Side-chain edits in a minibinder against a DUF6892 protein

The target was a DUF6892 domain-containing protein from Flavobacteriaceae.

Target sequence: MEPITFTDFNFKLAVIQVLMYEKELIKPKFDLYEFVKQHQAREINIEDEGYDFIPEVTAYFENLKIDKNLATEVTEIYQDGGNEIYLELIRFWDGEDAAFDITSAKDAKQFPNLKRVTLFDASPELEDEFKNLGIEVEYL

Starting binder sequence: DDRRERYIRSIRKRIRLALEYLLYKFREGRRRGESASEALESFISDLIDEHLRLYEIVRRQFGDFNISLEEFSRIFIEELRKELGL

Predicted complex (target, then binder):
Amino acid sequence: MEPITFTDFNFKLAVIQVLMYEKELIKPKFDLYEFVKQHQAREINIEDEGYDFIPEVTAYFENLKIDKNLATEVTEIYQDGGNEIYLELIRFWDGEDAAFDITSAKDAKQFPNLKRVTLFDASPELEDEFKNLGIEVEYL
Amino acid sequence: DDRRERYIRSIRKRIRLALEYLLYKFREGRRRGESASEALESFISDLIDEHLRLYEIVRRQFGDFNISLEEFSRIFIEELRKELGL
């Protein structure tokens, strides 16, 4: 299997939302409680640590290999405060910061069927980057 | 419209994840030896706090729809009943 290479972690997370949670094409589906139960290296306390990134969970998604053959399955990215991926990374995320903002459209070139992105926020420059790739840009 | 449907679906997902966590805490507390009354009291307190916290988050993140507390609360109860098998 040849993996997709990402330059923007938050773009990767948006892709994982589509492939793992919406289309169920990446298995097993990550579940924070099962991950914490099985983690032996240290006790992860969700109550105390869930207000910020948990390093072990972040590492899991950073190291997740996504098959290039799945790139054609991504037709829309829709950033939403209810998206599972964000709440797996920061369980108690309140939506008041830019923790998951996408800052580059560079990775979008690898997704030939991506037609539209809906973003939490975007600079005019980022919006232009997507539009130059023929990708519609909307805001949440 | 389609945007309202996606908005409501997103609210339900966020509520569901929060309730799953609260039920996880309840079950873990009982497994670790909390009395039934202590665990239930904590769960009820957490439910009340989470209901208000999520409403404030939803209003900020999905403000274009301006969901009322009453409508949000009905959705919250619907999801709670599902999680409890009611």

All structures and effects on binding described here were computed with a model, and none was measured.

The first design changed the binder's R to E at position 14, in helix 1. R14 had hydrogen-bonded to the backbone of target G81 and W93 and rested against target L87. The edit was predicted to destabilize the complex, so the starting sequence remained the working design. The model could not place the variant reliably, but glutamate cannot donate hydrogen bonds as arginine does, and the acidic surroundings may have repelled it.

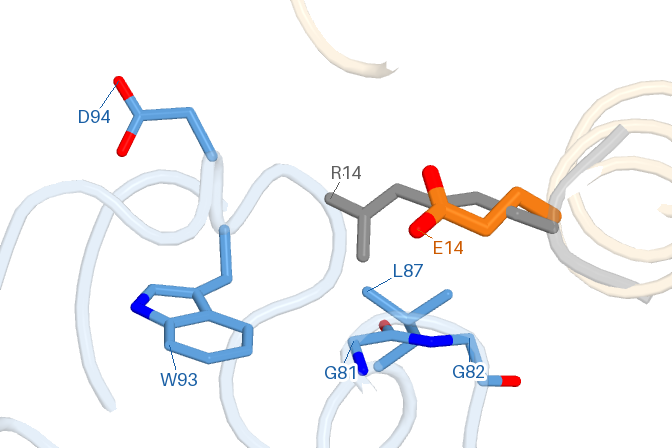
R to E at position 14, with the old side chain gray, the new one orange, and target residues including G81, L87 and W93 blue. Dashes in these pictures mark polar contacts in a single prediction; only those that persist from model to model count as bonds in the text.

One residue earlier, binder K13 formed a salt bridge with target E84. With K to Y at position 13, the design was far less likely to bind, by the model. No dependable structure emerged. A neutral ring cannot form that salt bridge, and its bulk may also have fitted poorly.

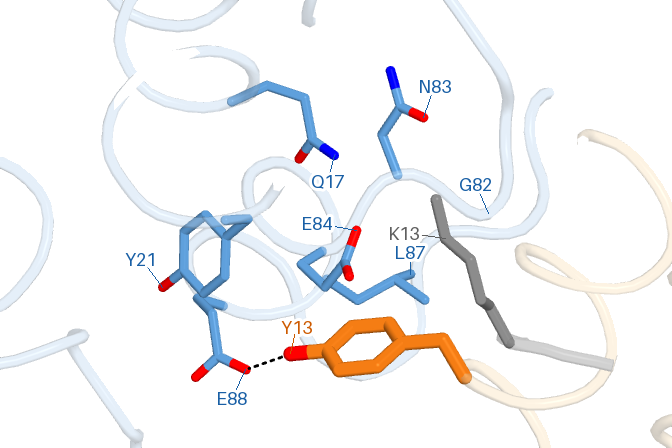
K to Y at position 13, near target G82, N83, E84 and L87.

R to F at position 14 put an aromatic ring in place of the arginine that bonded to the target backbone at G81 and W93. This was computed to be unfavorable. F14 lay against target G81, G82 and L87 without hydrogen bonds, and binder S10 lost its bond to the G82 backbone. Nonpolar contact apparently could not make up for the polar interactions.

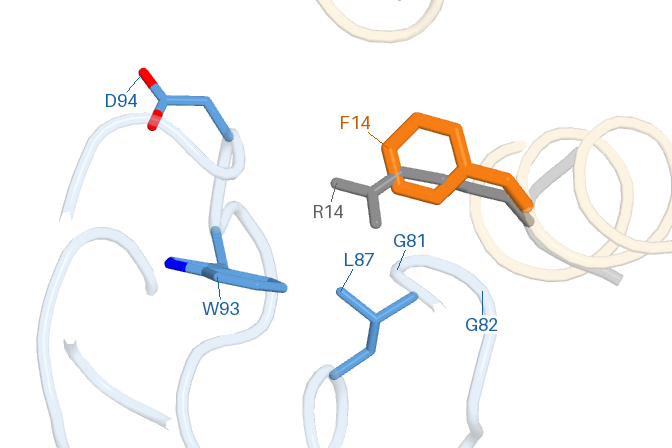
R to F at position 14, with target G81, G82, L87 and W93.

Near the start of helix 1, binder R3 only grazed target Y139 and L140. Changing R to Y at position 3 left predicted stability about the same, and the edit was not kept. The tyrosine just brushed target E138, suggesting that this position was too peripheral for either side chain to contribute much.

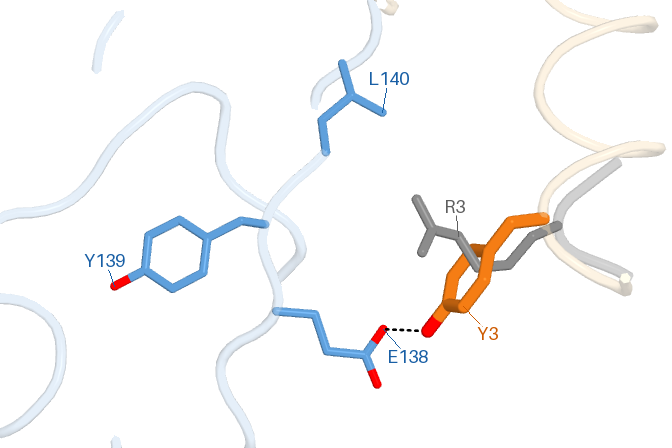
R to Y at position 3, beside target E138, Y139 and L140.

The next design carried S to R at position 10, where the helix 1 serine hydrogen-bonded to target D80 and the backbone of G82. A large destabilization was predicted. The binder's placement was uncertain, but arginine was plausibly too large for the space, however well its charge might seem to suit D80.

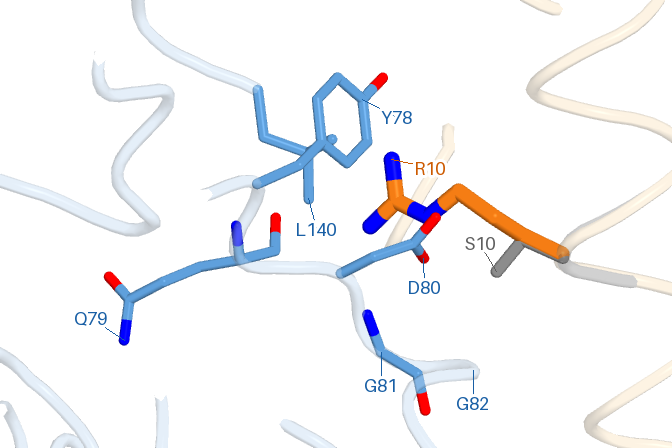
S to R at position 10, with the variant laid onto the earlier design's pose near target Y78, D80, G81 and G82.

S to E at position 10 replaced the same serine, and its bonds to target D80 and G82, with an acid. By the model, this design was less likely to bind. It gave no trustworthy geometry, though a longer side chain bringing negative charge toward D80 would be expected to fit badly.

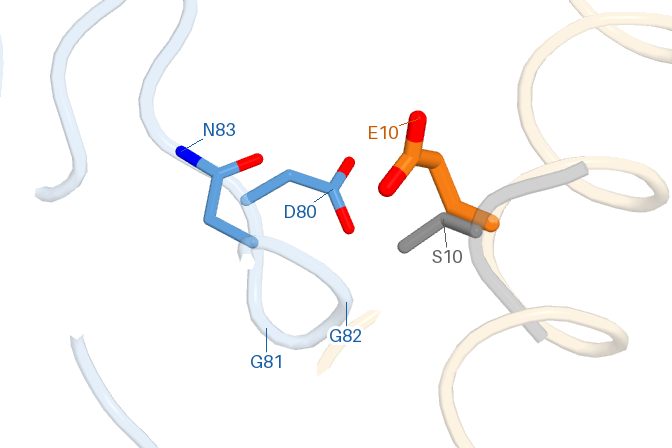
S to E at position 10, with target D80, G81, G82 and N83.

With R to H at position 14, a shorter hydrogen-bond donor took over from the arginine that reached target G81, W93 and L87. The computed effect was unfavorable. H14 sat against target G81 and G82 and bonded to their backbone, but the link to W93 was gone. Binder R6 also no longer lay near the like charge of target R116. Histidine probably lacked the reach, and perhaps the charge, to stand in for arginine.

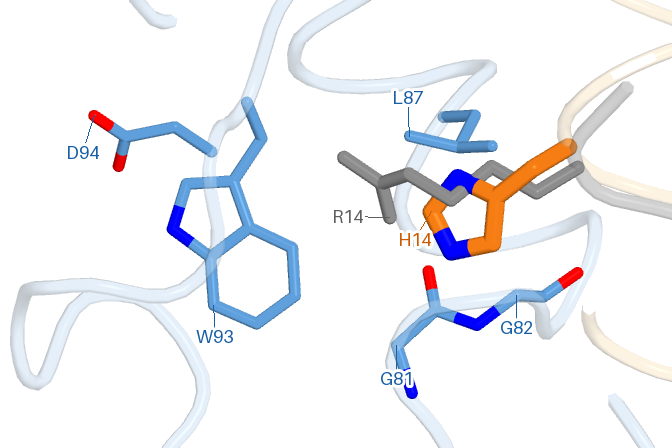
R to H at position 14, shown with target G81, G82 and W93.

Another design changed R to V at position 14, again replacing the side chain that met target G81, W93 and L87. Valine was predicted to destabilize the complex. Its contacts could not be read with confidence, but a short hydrocarbon side chain has no means of making arginine's hydrogen bonds.

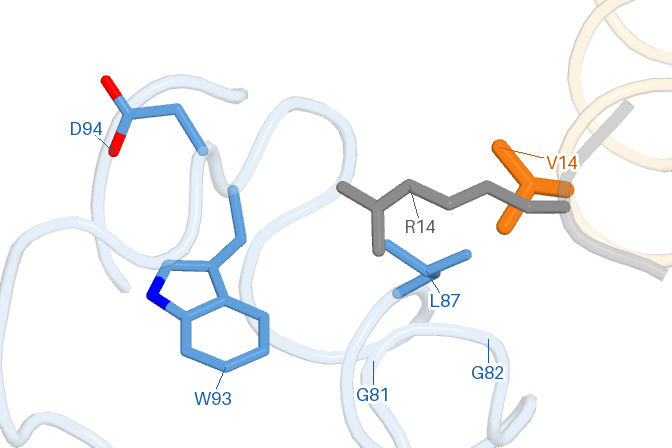
R to V at position 14, among target G81, L87, W93 and D94.

R to T at position 14 offered a small hydroxyl side chain where arginine had bridged the backbone of target G81 and W93. The model rated binding less likely, and R14 stayed in the working design. T14 made only glancing contact with target G82, and binder S10 lost its bond to that residue. Threonine seemed too short to span the site.

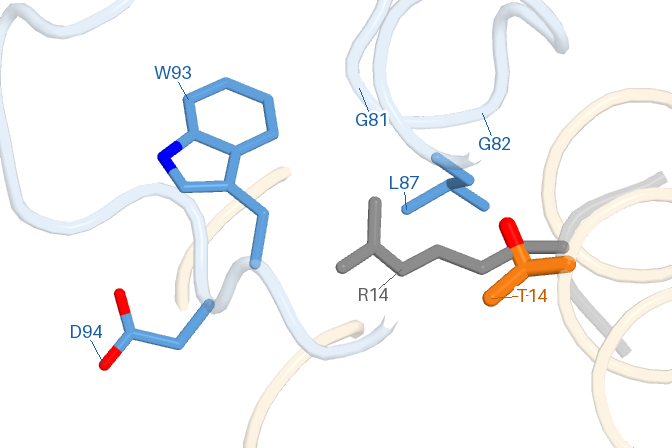
R to T at position 14, near target G81, G82 and W93.

Farther along helix 1, binder Y24 leaned on target Y33. The edit Y to V at position 24 was computed to be roughly neutral and was not carried forward. Valine still met Y33, while binder Y21 gained contact with target E47. A smaller nonpolar group appeared to be enough here.

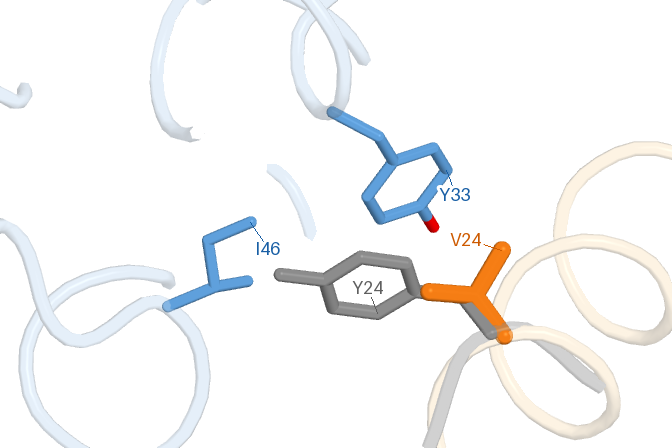
Y to V at position 24, beside target Y33 and I46.

Binder Y21, also in helix 1, nestled among target Y33, I46 and F92, hydrogen-bonded to target E47, and made a backbone hydrogen bond to Y33. Changing Y to L at position 21 was predicted to destabilize the complex. The model did not settle on a reliable arrangement. Leucine lacks both the broad ring and the hydroxyl, and either loss could have mattered.

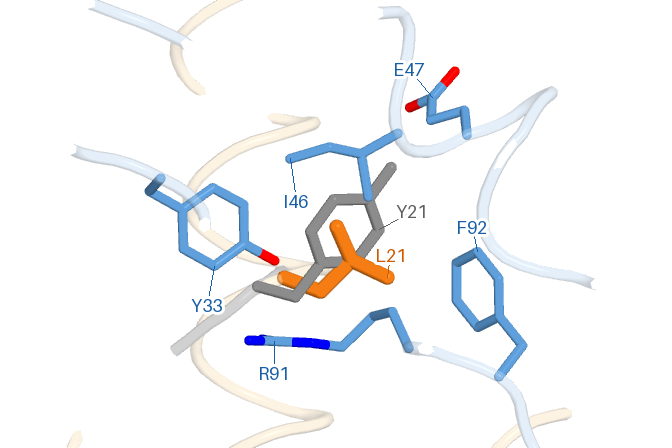
Y to L at position 21, with target Y33, I46, E47 and F92.

S to H at position 10 introduced a ring where serine had bonded to target D80 and the G82 backbone. The edit was computed to be strongly unfavorable. With no credible bound structure the cause remained a guess, but the rigid imidazole may have crowded this target loop.

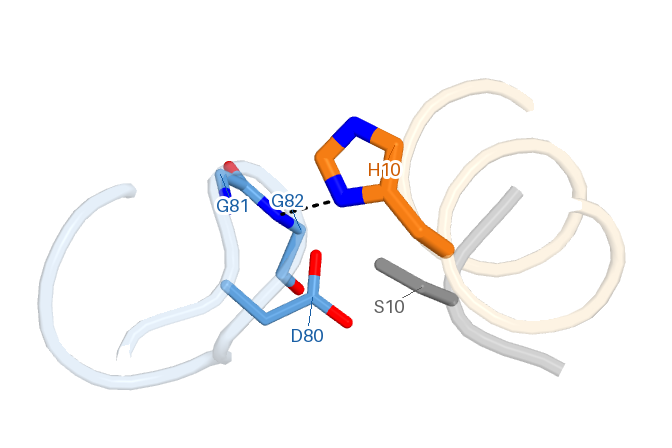
S to H at position 10, next to target D80, G81 and G82.

S to K at position 10 exchanged that serine, the partner of target D80 and G82, for a flexible, positively charged residue. Binding became much less likely, by the model. The docking was again uncertain. As with arginine, a charge opposite to that of D80 did not seem to offset the extra length.

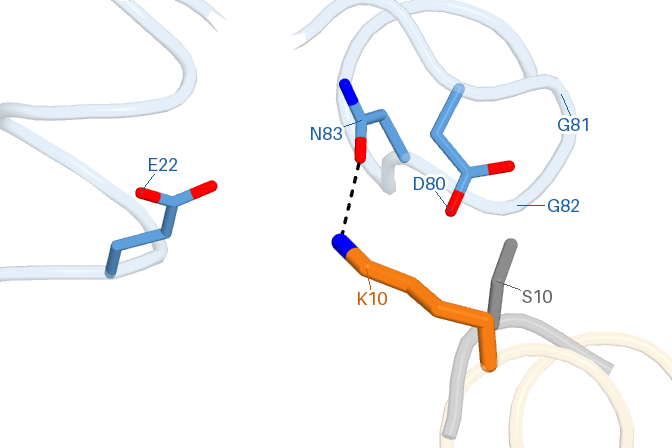
S to K at position 10, near target D80, G81, G82 and N83.

In helix 2, binder R60 lay against target E96 and formed a salt bridge with it. R to H at position 60 made little difference to predicted stability, and the working design kept arginine. H60 scarcely reached E96, while binder K13 gained packing against target E84. The salt bridge may have been worth little, as is common for exposed ion pairs, or the new contact may have offset its loss.

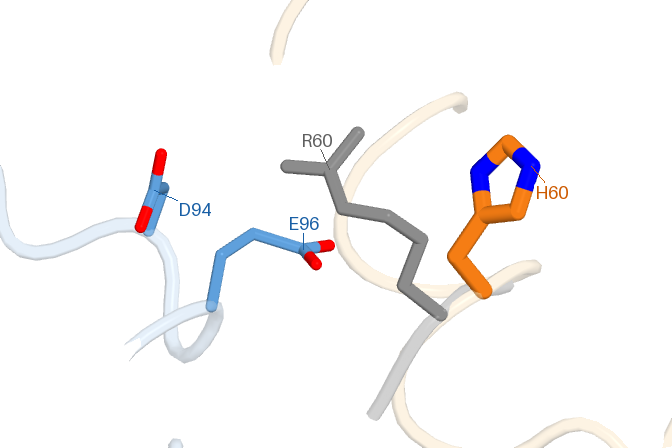
R to H at position 60, with target D94 and E96.

A turn earlier in that helix, binder I57 rested on target D94. The model found I to R at position 57 unfavorable. It gave no clear placement, so contacts did not explain the result. A nearby aspartate was evidently no guarantee that a positive charge would help.

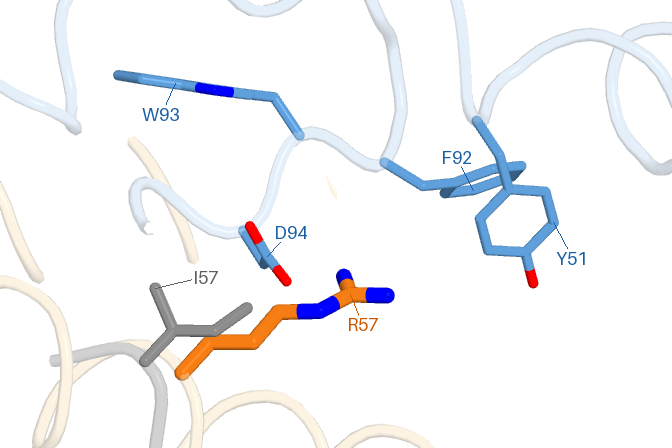
I to R at position 57, near target F92, W93 and D94.

F to Y at position 62 added a hydroxyl to a binder loop residue whose ring touched target G81. The edit was predicted to stabilize the complex, and this became the working design. Y62 hydrogen-bonded to target D80 and packed against D80 and L140. Elsewhere, binder K13 gained packing with target E84, and binder R6 was no longer close to target R116. The hydroxyl probably helped by giving the aspartate a donor while the ring still supplied contact surface.

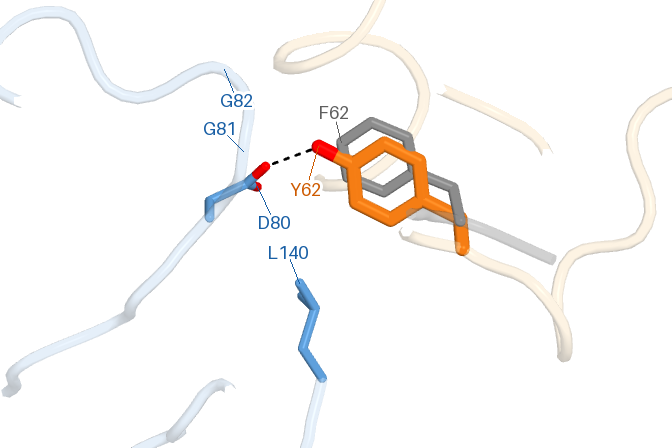
F to Y at position 62, with target D80, G81 and L140.

In the design carrying Y62, the neighboring helix 2 residue Q61 made only faint contact with target G81, W93, G95 and L140. With Q to M at position 61, the binder was about as likely to bind, by the model, and glutamine was retained. M61 settled against G81, but binder Y62 lost its packing with target D80, so the two changes may have cancelled.

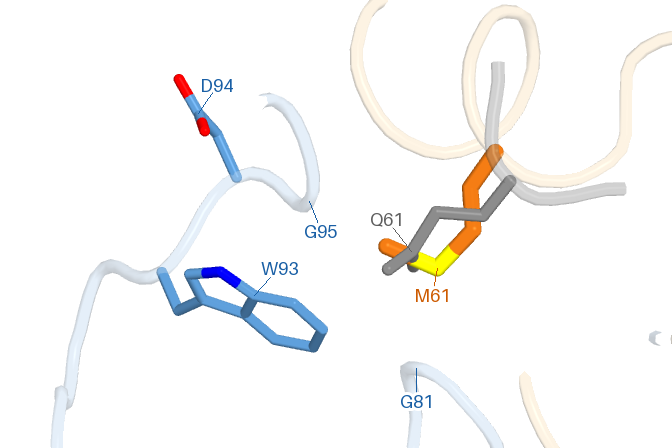
Q to M at position 61, beside target G81, W93 and G95.

S to N at position 10, also made alongside Y62, put an amide in place of the hydroxyl that bonded to target D80 and the G82 backbone. It was computed to be strongly favorable and joined the working design. N10 packed against D80, though neither of serine's hydrogen bonds appeared in this structure. Binder Q61 gained a hydrogen bond to D80, binder Y24 reached target I46, and binder R14 traded contact with target L87 for G82. Asparagine may have filled a space too tight for the larger residues and let the interface settle, although its own contacts did not fully explain so large a gain.

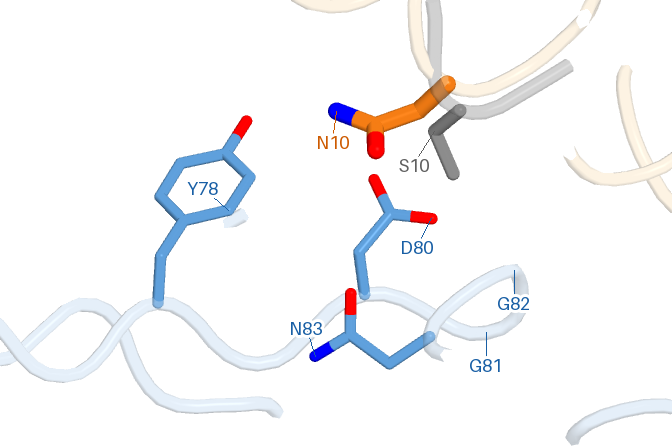
S to N at position 10, with target Y78, D80, G81 and G82.

With N10 and Y62 in place, K to R at position 13 altered the lysine that lay against target E84 and paired with its charge. The model predicted a more stable complex, and the edit was kept. R13 formed salt bridges with both target D80 and E84, hydrogen-bonded to the G82 backbone and to N83, and packed against N83. Binder R53 also gained contact with target F92. The broad guanidinium group probably helped by preserving the charge that tyrosine had removed while reaching more partners than lysine could.

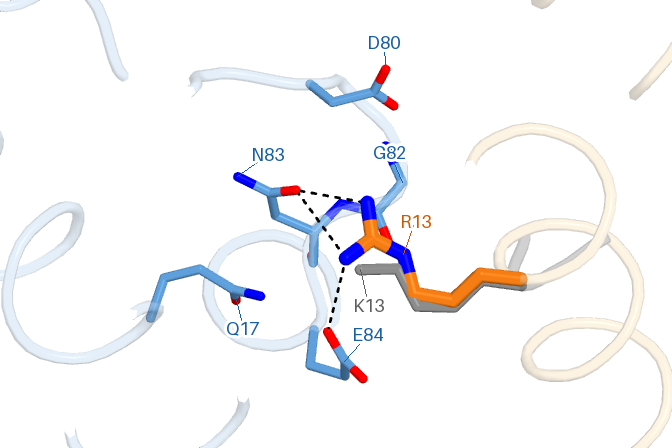
K to R at position 13, with target D80, G82, N83 and E84.

That design was the best overall and, by the model, far more likely to bind than the start, with a confidently predicted interface. It combined F to Y at position 62, S to N at position 10 and K to R at position 13.

Final binder sequence: DDRRERYIRNIRRRIRLALEYLLYKFREGRRRGESASEALESFISDLIDEHLRLYEIVRRQYGDFNISLEEFSRIFIEELRKELGL

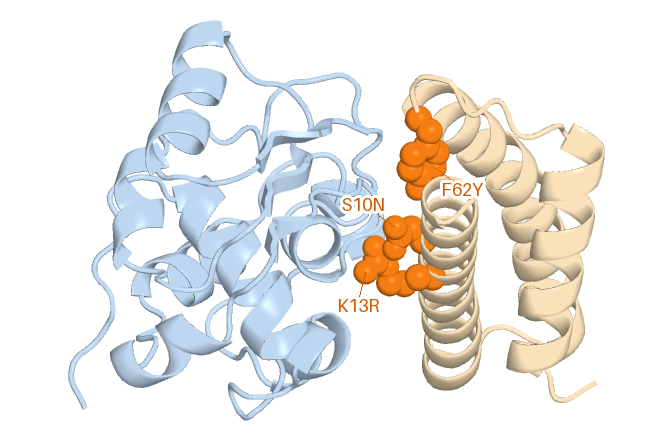
The whole final complex, with the target pale blue, the binder pale orange, and side chains that differ from the start as orange spheres.

Taken together, the predictions favored a binder that supplied well-fitted hydrogen-bond donors to the target stretch from D80 to E84. In the final structure, binder N10, Q61 and Y62 all hydrogen-bonded to target D80, and R13 formed a salt bridge with it. Position 10 called for a compact, neutral polar residue, with asparagine well ahead of serine. Positions 13 and 14 both favored arginine, the first spanning target D80 and E84 and the second linking the target backbone at G81 and W93. Tyrosine was preferred over phenylalanine at position 62, and over leucine at position 21, where it met a second target patch formed by Y33, I46, E47 and F92.

The edits tried at binder positions 3, 24, 60 and 61 made little computed difference, although position 61 was tested before its bond to D80 appeared. The predictions argued against long, charged or ring-bearing residues at position 10, tyrosine at position 13, every tested replacement for R14, and arginine in place of I57. Although the target site was acidic, positive charge seemed to be favored only where the side chain had the room and the reach to meet its partners.